# Shaping a minibinder against a Segetibacter PepSY-like domain

A tyrosine on one of the target's last strands sits where two parts of a 68-residue minibinder meet, touching both a strand and a helix. The target is a beta-lactamase-inhibitor-like PepSY-like domain-containing protein from Segetibacter, possibly just one domain of it.

Target sequence: MKKLFIAALVALTISTSAFAQDVNQIDPKAVQNFEATFVGASKVEWTSKESFTKASFLQDEQKVEVFYNPDGDLIATTKQVKMEELPTFVKRTFTKKYSDYNVTEAFKFNADAETNYFVAAENDKESIVLKVANGSISVYSRTSKI

Starting binder: PRTIEIPFPDAEAAGFPPVRLEAPRPVSLSELFDALIDVEVRLRREGGEDSPERRRRLLLEAARRLLQ

Here is the predicted structure of the unmutated complex.
Amino acid sequence: MKKLFIAALVALTISTSAFAQDVNQIDPKAVQNFEATFVGASKVEWTSKESFTKASFLQDEQKVEVFYNPDGDLIATTKQVKMEELPTFVKRTFTKKYSDYNVTEAFKFNADAETNYFVAAENDKESIVLKVANGSISVYSRTSKI
Amino acid sequence: PRTIEIPFPDAEAAGFPPVRLEAPRPVSLSELFDALIDVEVRLRREGGEDSPERRRRLLLEAARRLLQ
Repeated sequence: MKKLFIAALVALTISTSAFAQDVNQIDPKAVQNFEATFVGASKVEWTSKESFTKASFLQDEQKVEVFYNPDGDLIATTKQVKMEELPTFVKRTFTKKYSDYNVTEAFKFNADAETNYFVAAENDKESIVLKVANGSISVYSRTSKI
Repeated sequence: PRTIEIPFPDAEAAGFPPVRLEAPRPVSLSELFDALIDVEVRLRREGGEDSPERRRRLLLEAARRLLQ
């Protein structure tokens, strides 16, 4: 049965996960699409939620997450990135407007054939998330520390 | 408690307030992405108009589940 062959392949990629016992509860169409796209991914952790199925893994020591809708179609990917990988204008804006913040993480977000970036940064007073889209930067969220 | 403010640019242009939540901890970018994808999937499956107001309500619901 083709499902048994796929389940054995998935078990090889998930066996390092704390939730390996629930492999048969992962949407097999999402697993099939994942294995066809992300050959050789290691330390894959699957998360099943009501509205999506997510695979989380490392690629070149950077965190990658892939989201599938209930039909098993890929709808989004996220990849942790370094500041050097952000568009040049983001670094210039950060120097001019956010010089008192330190970047804590940044992610490339791909959905609907668009690439956006999210940058988390903080200072002594607050944490912010900046959204980089369509050549511009906006404050996406703000969390006070005081 | 910390307050998280998430502006929706389209909702702000229409005069709707940003999403505001009291949170016991900062929300990671991974958790934020989970909420954004939940909203997108629910919009497509539940039908109805894709509007800034509806996206805001769905995001608020997703954020509340995340922070419980």

That tyrosine is Tyr140. The binder's first strand runs alongside it and pairs with the target's Arg142 through a backbone hydrogen bond. The binder's second helix lies across a sheet rich in phenylalanines, including the target's Phe67, Phe107, Phe109 and Phe118, with charged residues around the rim.

No experiment stands behind the structures or binding outcomes described here; all are predictions. Each variant is compared with the parent, the best design up to that point.

## Leu32Ala and Phe33Asp

If Leu32Ala and Phe33Asp are applied to the binder, predicted binding falls steeply. In the parent's second helix, Leu32 rests against the target's Tyr140, while Phe33 nestles among its Thr78, Phe107, Phe109 and Phe118. The variant cannot be placed on the target with confidence. Burying a carboxylate among aromatic rings is probably costly, but alanine also removes hydrophobic surface, so the blame cannot be divided. The parent stays.

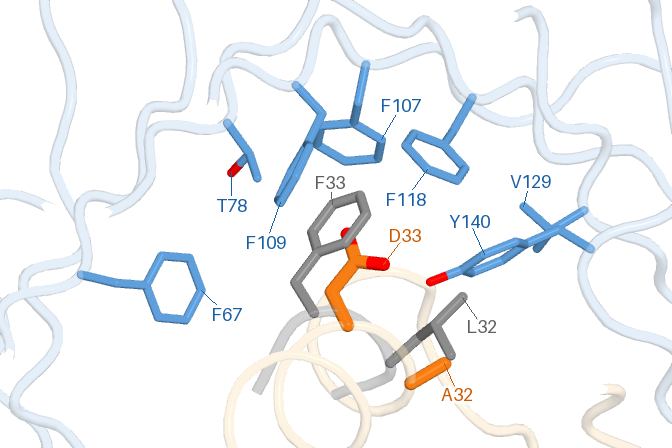
Phe33Asp and Leu32Ala, with old side chains in gray, new ones in orange and target residues, including Phe107, Phe109, Phe118 and Tyr140, in blue. These views use one predicted model apiece and draw its polar contacts as dashes; the text counts only contacts that most of the models share.

## Ser28His and Arg45His

Binding-wise, the Ser28His and Arg45His variant is predicted to be essentially unchanged. Binder position 28, in a loop, only grazes the target's Glu105 with either side chain. On the second helix, His45 keeps arginine's contact with the target's Pro70 and adds Asn69, while binder Ser30 loses its hydrogen bond to target Glu65. These peripheral positions seem to tolerate histidine, but neither mutation is kept.

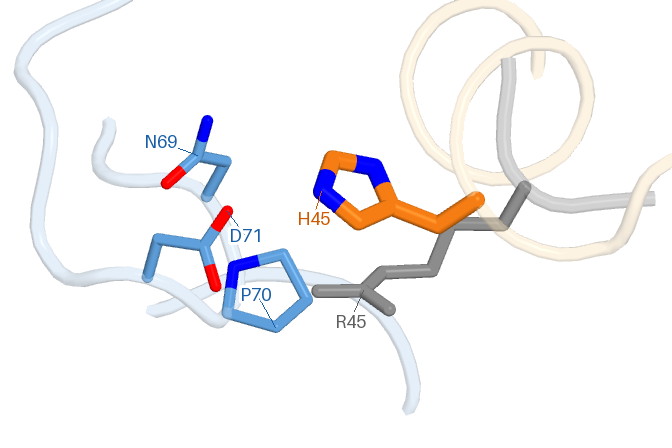
Arg45His beside the target's Asn69, Pro70 and Asp71.

## Ile6Leu and Asp34Gly

Checked in silico, Ile6Leu with Asp34Gly looks like a downgrade. On the first strand, Ile6 lies against the target's Tyr140, which Leu6 merely brushes. Asp34 sits near the like-charged target Glu65, but it also leans on target Phe52 and forms a salt bridge with Lys54. Glycine gives up that bridge and tends to destabilize a helix, either of which could contribute. Binder Leu29 also loses its contacts with target Glu105 and Phe118. The parent is retained.

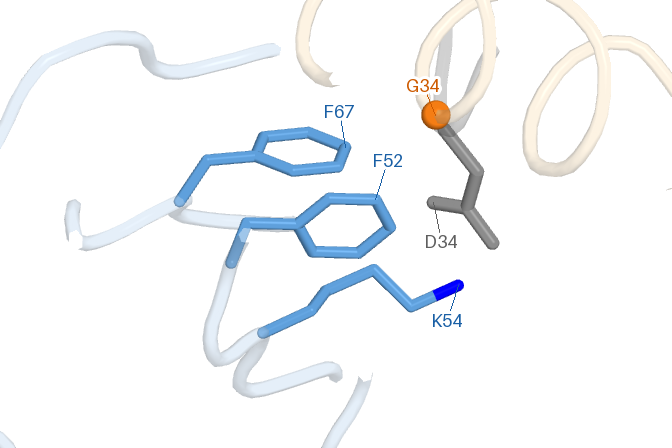
Asp34Gly near the target's Phe52, Lys54 and Phe67.

## Ile4Asp

The change is Ile4Asp, and the binder's modelled hold is neither tighter nor looser. Ile4, on the first strand, touches the target's Thr143, whereas aspartate finds no lasting partner. The binder shifts, losing the backbone bond from its Glu5 to target Arg142 and the contacts of its Arg2 and Pro7, while its Leu29 gains target Ala106. The contacts do not explain why so much loss costs so little. Ile4 stays.

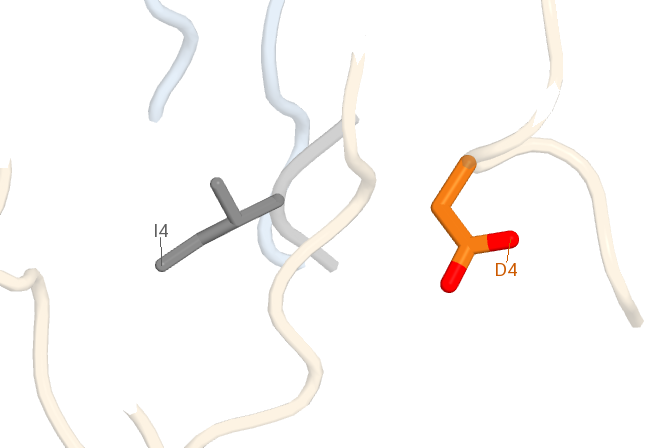
Ile4Asp, with the old binder laid onto the new pose and no target residue close enough to draw.

## Arg2Gln and Pro7Thr

With Arg2Gln and Pro7Thr in the binder's first strand, binding is expected to stay flat. Gln2 touches the target's Thr143 as arginine does. Threonine has the backbone NH that proline lacks, and Thr7 forms a backbone hydrogen bond with target Tyr140 in place of proline's packing. Binder Leu29, however, loses its bond to target Glu105 and its contact with Ala120, so gains and losses may cancel. Neither mutation is adopted.

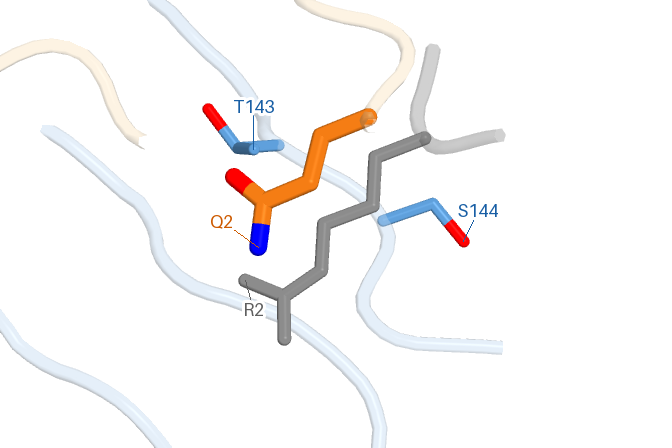
Arg2Gln next to the target's Thr143 and Ser144.

## Ile6Val and Phe8Leu

For predicted binding, the Ile6Val and Phe8Leu variant is an improvement. Val6 only skims the target's Tyr140 and Ser141, and binder position 8, in the following loop, has no stable target contact before or after. Binder Thr3 gains a hydrogen bond to target Ser144, while Pro7 and Ile37 lose some packing. The smaller side chains might let the strand settle differently, but the contacts offer no clear explanation. Both mutations enter the new parent.

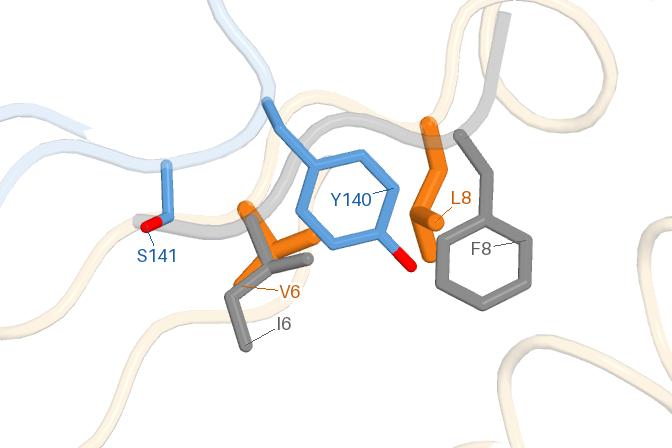
Ile6Val and Phe8Leu with the target's Tyr140 and Ser141.

## Leu59Phe

In silico, Leu59Phe looks like a step down. Leu59, in the binder's third helix, has no regular contact with the target, and phenylalanine only just reaches target Tyr140. Meanwhile, binder Thr3 loses a hydrogen bond to target Ser144, and binder Leu29 loses its bond to Glu105 and its contact with Ala120. The larger ring may be nudging the parts of the binder that do touch the target. Leu59 remains.

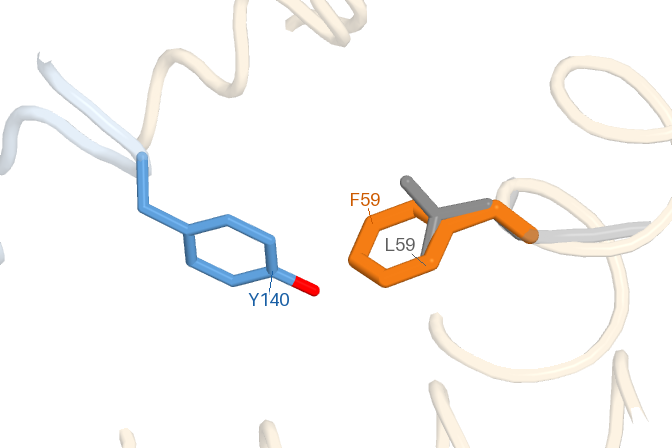
Leu59Phe near the target's Tyr140.

## Pro7Phe and Leu36Ile

The mutations are Pro7Phe and Leu36Ile, and the predicted hold on the target is tighter. In this parent, Pro7 makes only glancing contact. Phe7 forms a backbone hydrogen bond with the target's Tyr140 and lies against its Val139 and Ser141. On the helix, Ile36 keeps leucine's partners, target Phe118 and Tyr140, while binder Leu32 gains target Val129 and Ile37 regains Phe109.

Thr7 makes the same backbone bond in a variant with no net gain, so the ring's added packing is a plausible contributor, though Ile36 may share the credit. Both mutations are carried forward.

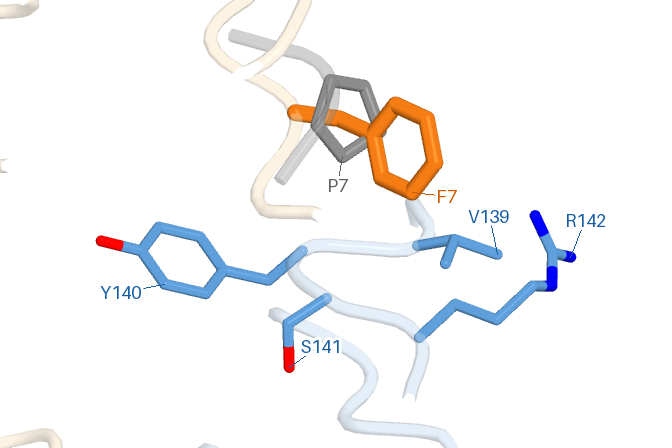
Pro7Phe along the target's Val139, Tyr140, Ser141 and Arg142.

## Thr3Asp

If Thr3Asp is applied, computed binding stays about level. Both threonine and aspartate keep this first-strand position hydrogen-bonded to the target's Ser144. The pairing runs through the backbone, which probably explains why the side chain matters little. The parent keeps Thr3.

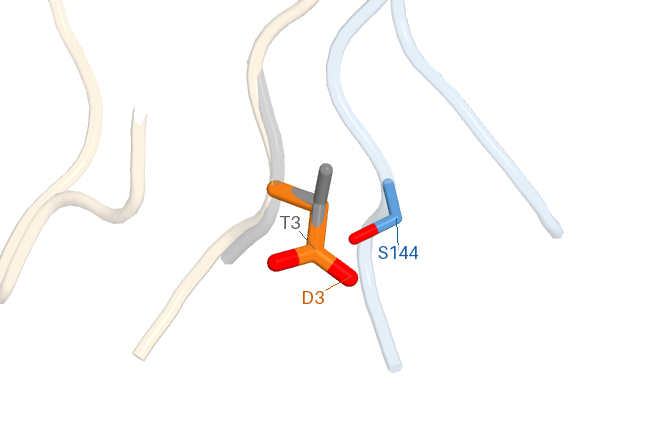
Thr3Asp opposite the target's Ser144.

## Ser30Lys and Leu32Phe

Binding by the Ser30Lys and Leu32Phe variant is predicted to be impaired. Ser30, on the second helix, hydrogen-bonds to the target's Glu65. Lysine trades that bond for packing against Glu65 and Phe107, and brings its positive charge close to target Lys63. Phe32 keeps target Tyr140 but exchanges Val129 for Ser141, and binder Ile36 loses target Phe118. Charge repulsion, crowding or both could be responsible. Both mutations are dropped.

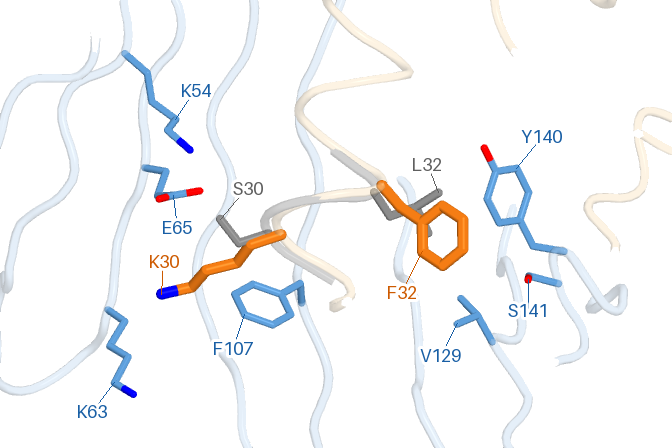
Ser30Lys and Leu32Phe among target residues including Lys63, Glu65, Val129 and Tyr140.

## Arg2Val

Checked computationally, Arg2Val looks like an upgrade. Arginine touches only the target's Thr143, whereas valine lies against both Thr143 and Ser144. Binder Pro1 now pairs with the backbone of the target's last residue, Ile146, and both Pro1 and binder Glu22 nestle against that residue. A few contacts are lost at binder Thr3, Ile4 and Leu32.

This single mutation can take the credit. Valine's branched side chain favors strand geometry and probably helps the pairing extend to the end of the chain. Val2 joins the parent.

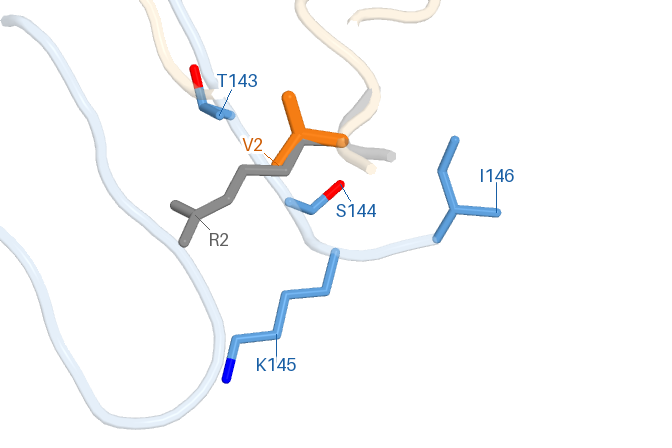
Arg2Val beside the target's Thr143, Ser144, Lys145 and Ile146.

## Val2Asn and Glu22Leu

With the changes Val2Asn and Glu22Leu, the binder's modelled grip is looser. Asn2 keeps the target's Thr143 but lets go of Ser144. Leu22, on the binder's second strand, fails to keep glutamate's contact with target Ile146, despite being more hydrophobic. Asparagine is a poorer strand former than valine, but either mutation could account for the decline. The parent stands.

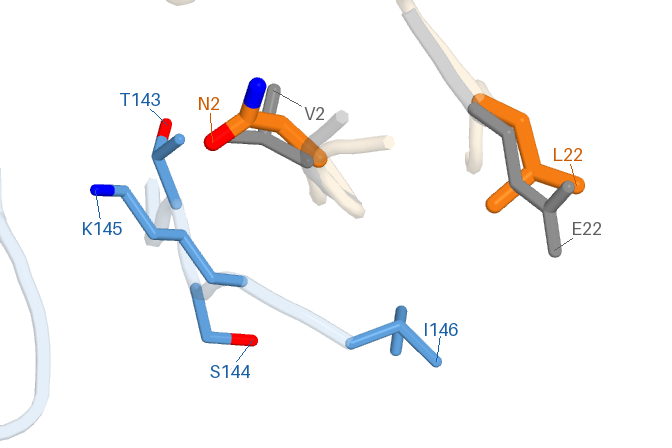
Val2Asn and Glu22Leu around the target's Thr143, Ser144, Lys145 and Ile146.

## Val2Tyr and Arg45Phe

If the binder takes Val2Tyr and Arg45Phe, predicted binding drops sharply. Tyr2 leaves the target's Thr143 and Ser144 for Lys145. Phe45 leaves target Pro70 for Phe52, Phe67, Asn69 and Ile75, and the binder's pose shifts. At the helix's other end, binder Leu29 loses target Phe107 and Val129, and Ser30 loses its bond to Glu65. One or both rings may gain local contacts at the expense of the overall fit. Neither is kept.

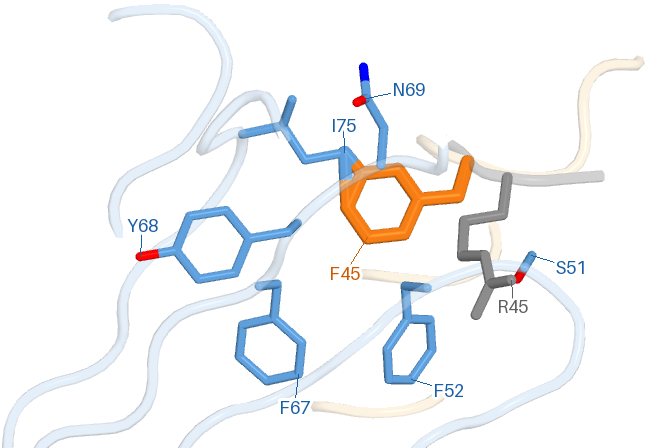
Arg45Phe near the target's Phe52, Phe67, Asn69 and Ile75, with the old binder laid onto the new pose.

## Pro1Gln

Binding-wise, the Pro1Gln variant comes out about the same in the model. At the binder's N terminus, glutamine preserves both the backbone hydrogen bond and the packing that proline makes with the target's Ile146. The position seems to need no particular side chain for this, and Pro1 stays.

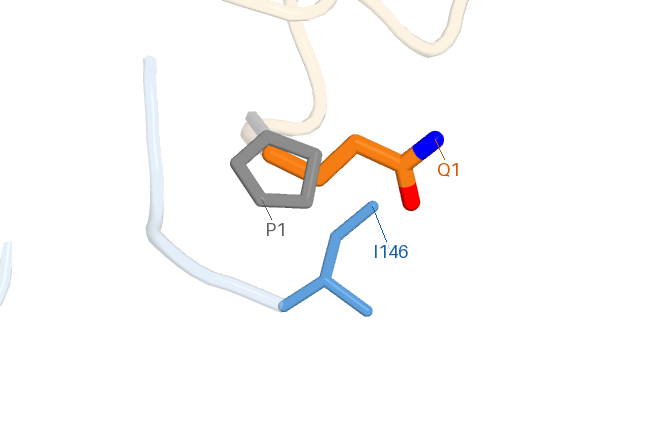
Pro1Gln against the target's Ile146.

## Thr3Val and Phe16Leu

In silico, Thr3Val with Phe16Leu looks like a wash. Val3 keeps the backbone bond to the target's Ser144 and adds contact with Ile146. Binder position 16, in a loop, makes no sustained target contact with either residue. Binder Leu32 regains target Val129 and Arg45 forms a salt bridge with target Asp71, yet these additions bring no clear benefit. The parent is unchanged.

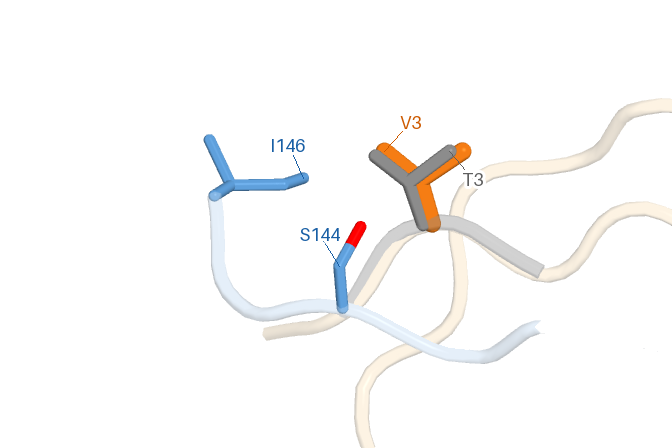
Thr3Val with the target's Ser144 and Ile146.

## Thr3Val

The change is Thr3Val alone, and the predicted hold is neither firmer nor weaker. Valine again keeps threonine's bond to the target's Ser144 and reaches Ile146. This suggests that Phe16Leu is not masking a benefit in the paired variant. With aspartate also tolerated, binder position 3 appears to contribute mainly through its backbone. Threonine is retained.

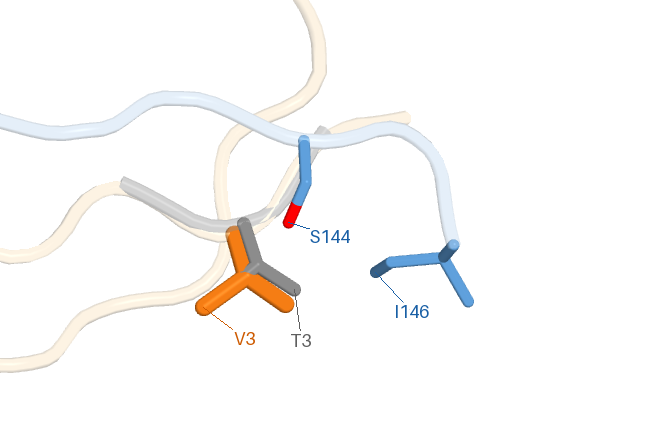
Thr3Val on its own, beside the target's Ser144 and Ile146.

## Ile36Met and Arg44Ala

If Ile36Met and Arg44Ala are applied, binding is predicted to hold roughly steady. On the second helix, Met36 keeps the target's Phe118 and Tyr140 and also reaches Phe109. Ala44 gives up arginine's salt bridge with target Asp112. The extra packing may offset the lost bridge, or both may matter little. Neither mutation is adopted.

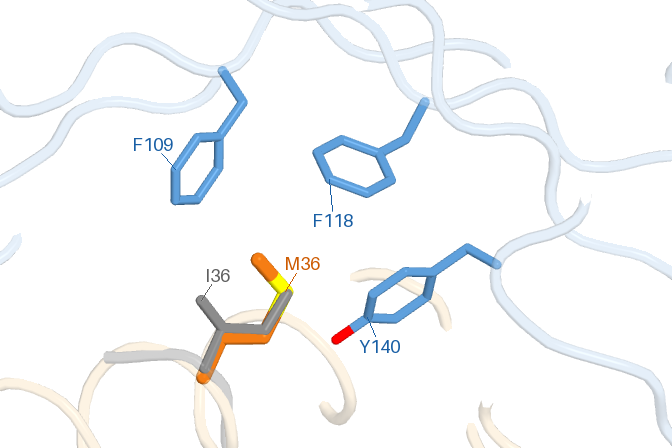
Ile36Met among the target's Phe109, Phe118 and Tyr140.

## The resulting design

The best design carries Arg2Val, Ile6Val, Pro7Phe, Phe8Leu and Leu36Ile. It is predicted to bind far better than the starting binder, with a confidently modelled interface.

Final binder: PVTIEVFLPDAEAAGFPPVRLEAPRPVSLSELFDAIIDVEVRLRREGGEDSPERRRRLLLEAARRLLQ

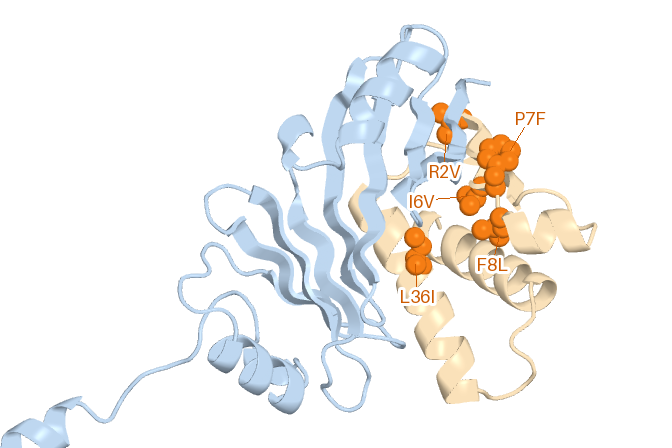
The final complex, with the target in pale blue, the binder in pale orange and side chains that differ from the start as orange spheres.

## What the predictions favor

The predictions favor a hydrophobic helix face on the target's aromatic sheet, formed by binder Leu29, Leu32, Phe33, Ile36 and Ile37. Phe33 sits among target Phe107, Phe109 and Phe118, and position 36 appears to accept leucine, isoleucine or methionine. At the rim, they favor keeping binder Ser30 and Asp34 as polar partners for target Glu65 and Lys54.

They also favor a first strand that pairs with the target's backbone from Tyr140 to Ile146. Compact, branched valine suits binder position 2, and position 7 does well with phenylalanine, which offers both a backbone NH and a ring for packing. Val6 and Leu8 are supported only as a pair, while positions 1 and 3 tolerate the substitutions tried.

Phenylalanine at binder position 59 is disfavored. So are these combinations, whose members cannot be judged separately: Ala32 with Asp33, Leu6 with Gly34, Lys30 with Phe32, Asn2 with Leu22, and Tyr2 with Phe45. Extra contacts seem to help only when the strand pairing and the seating of the helix both survive.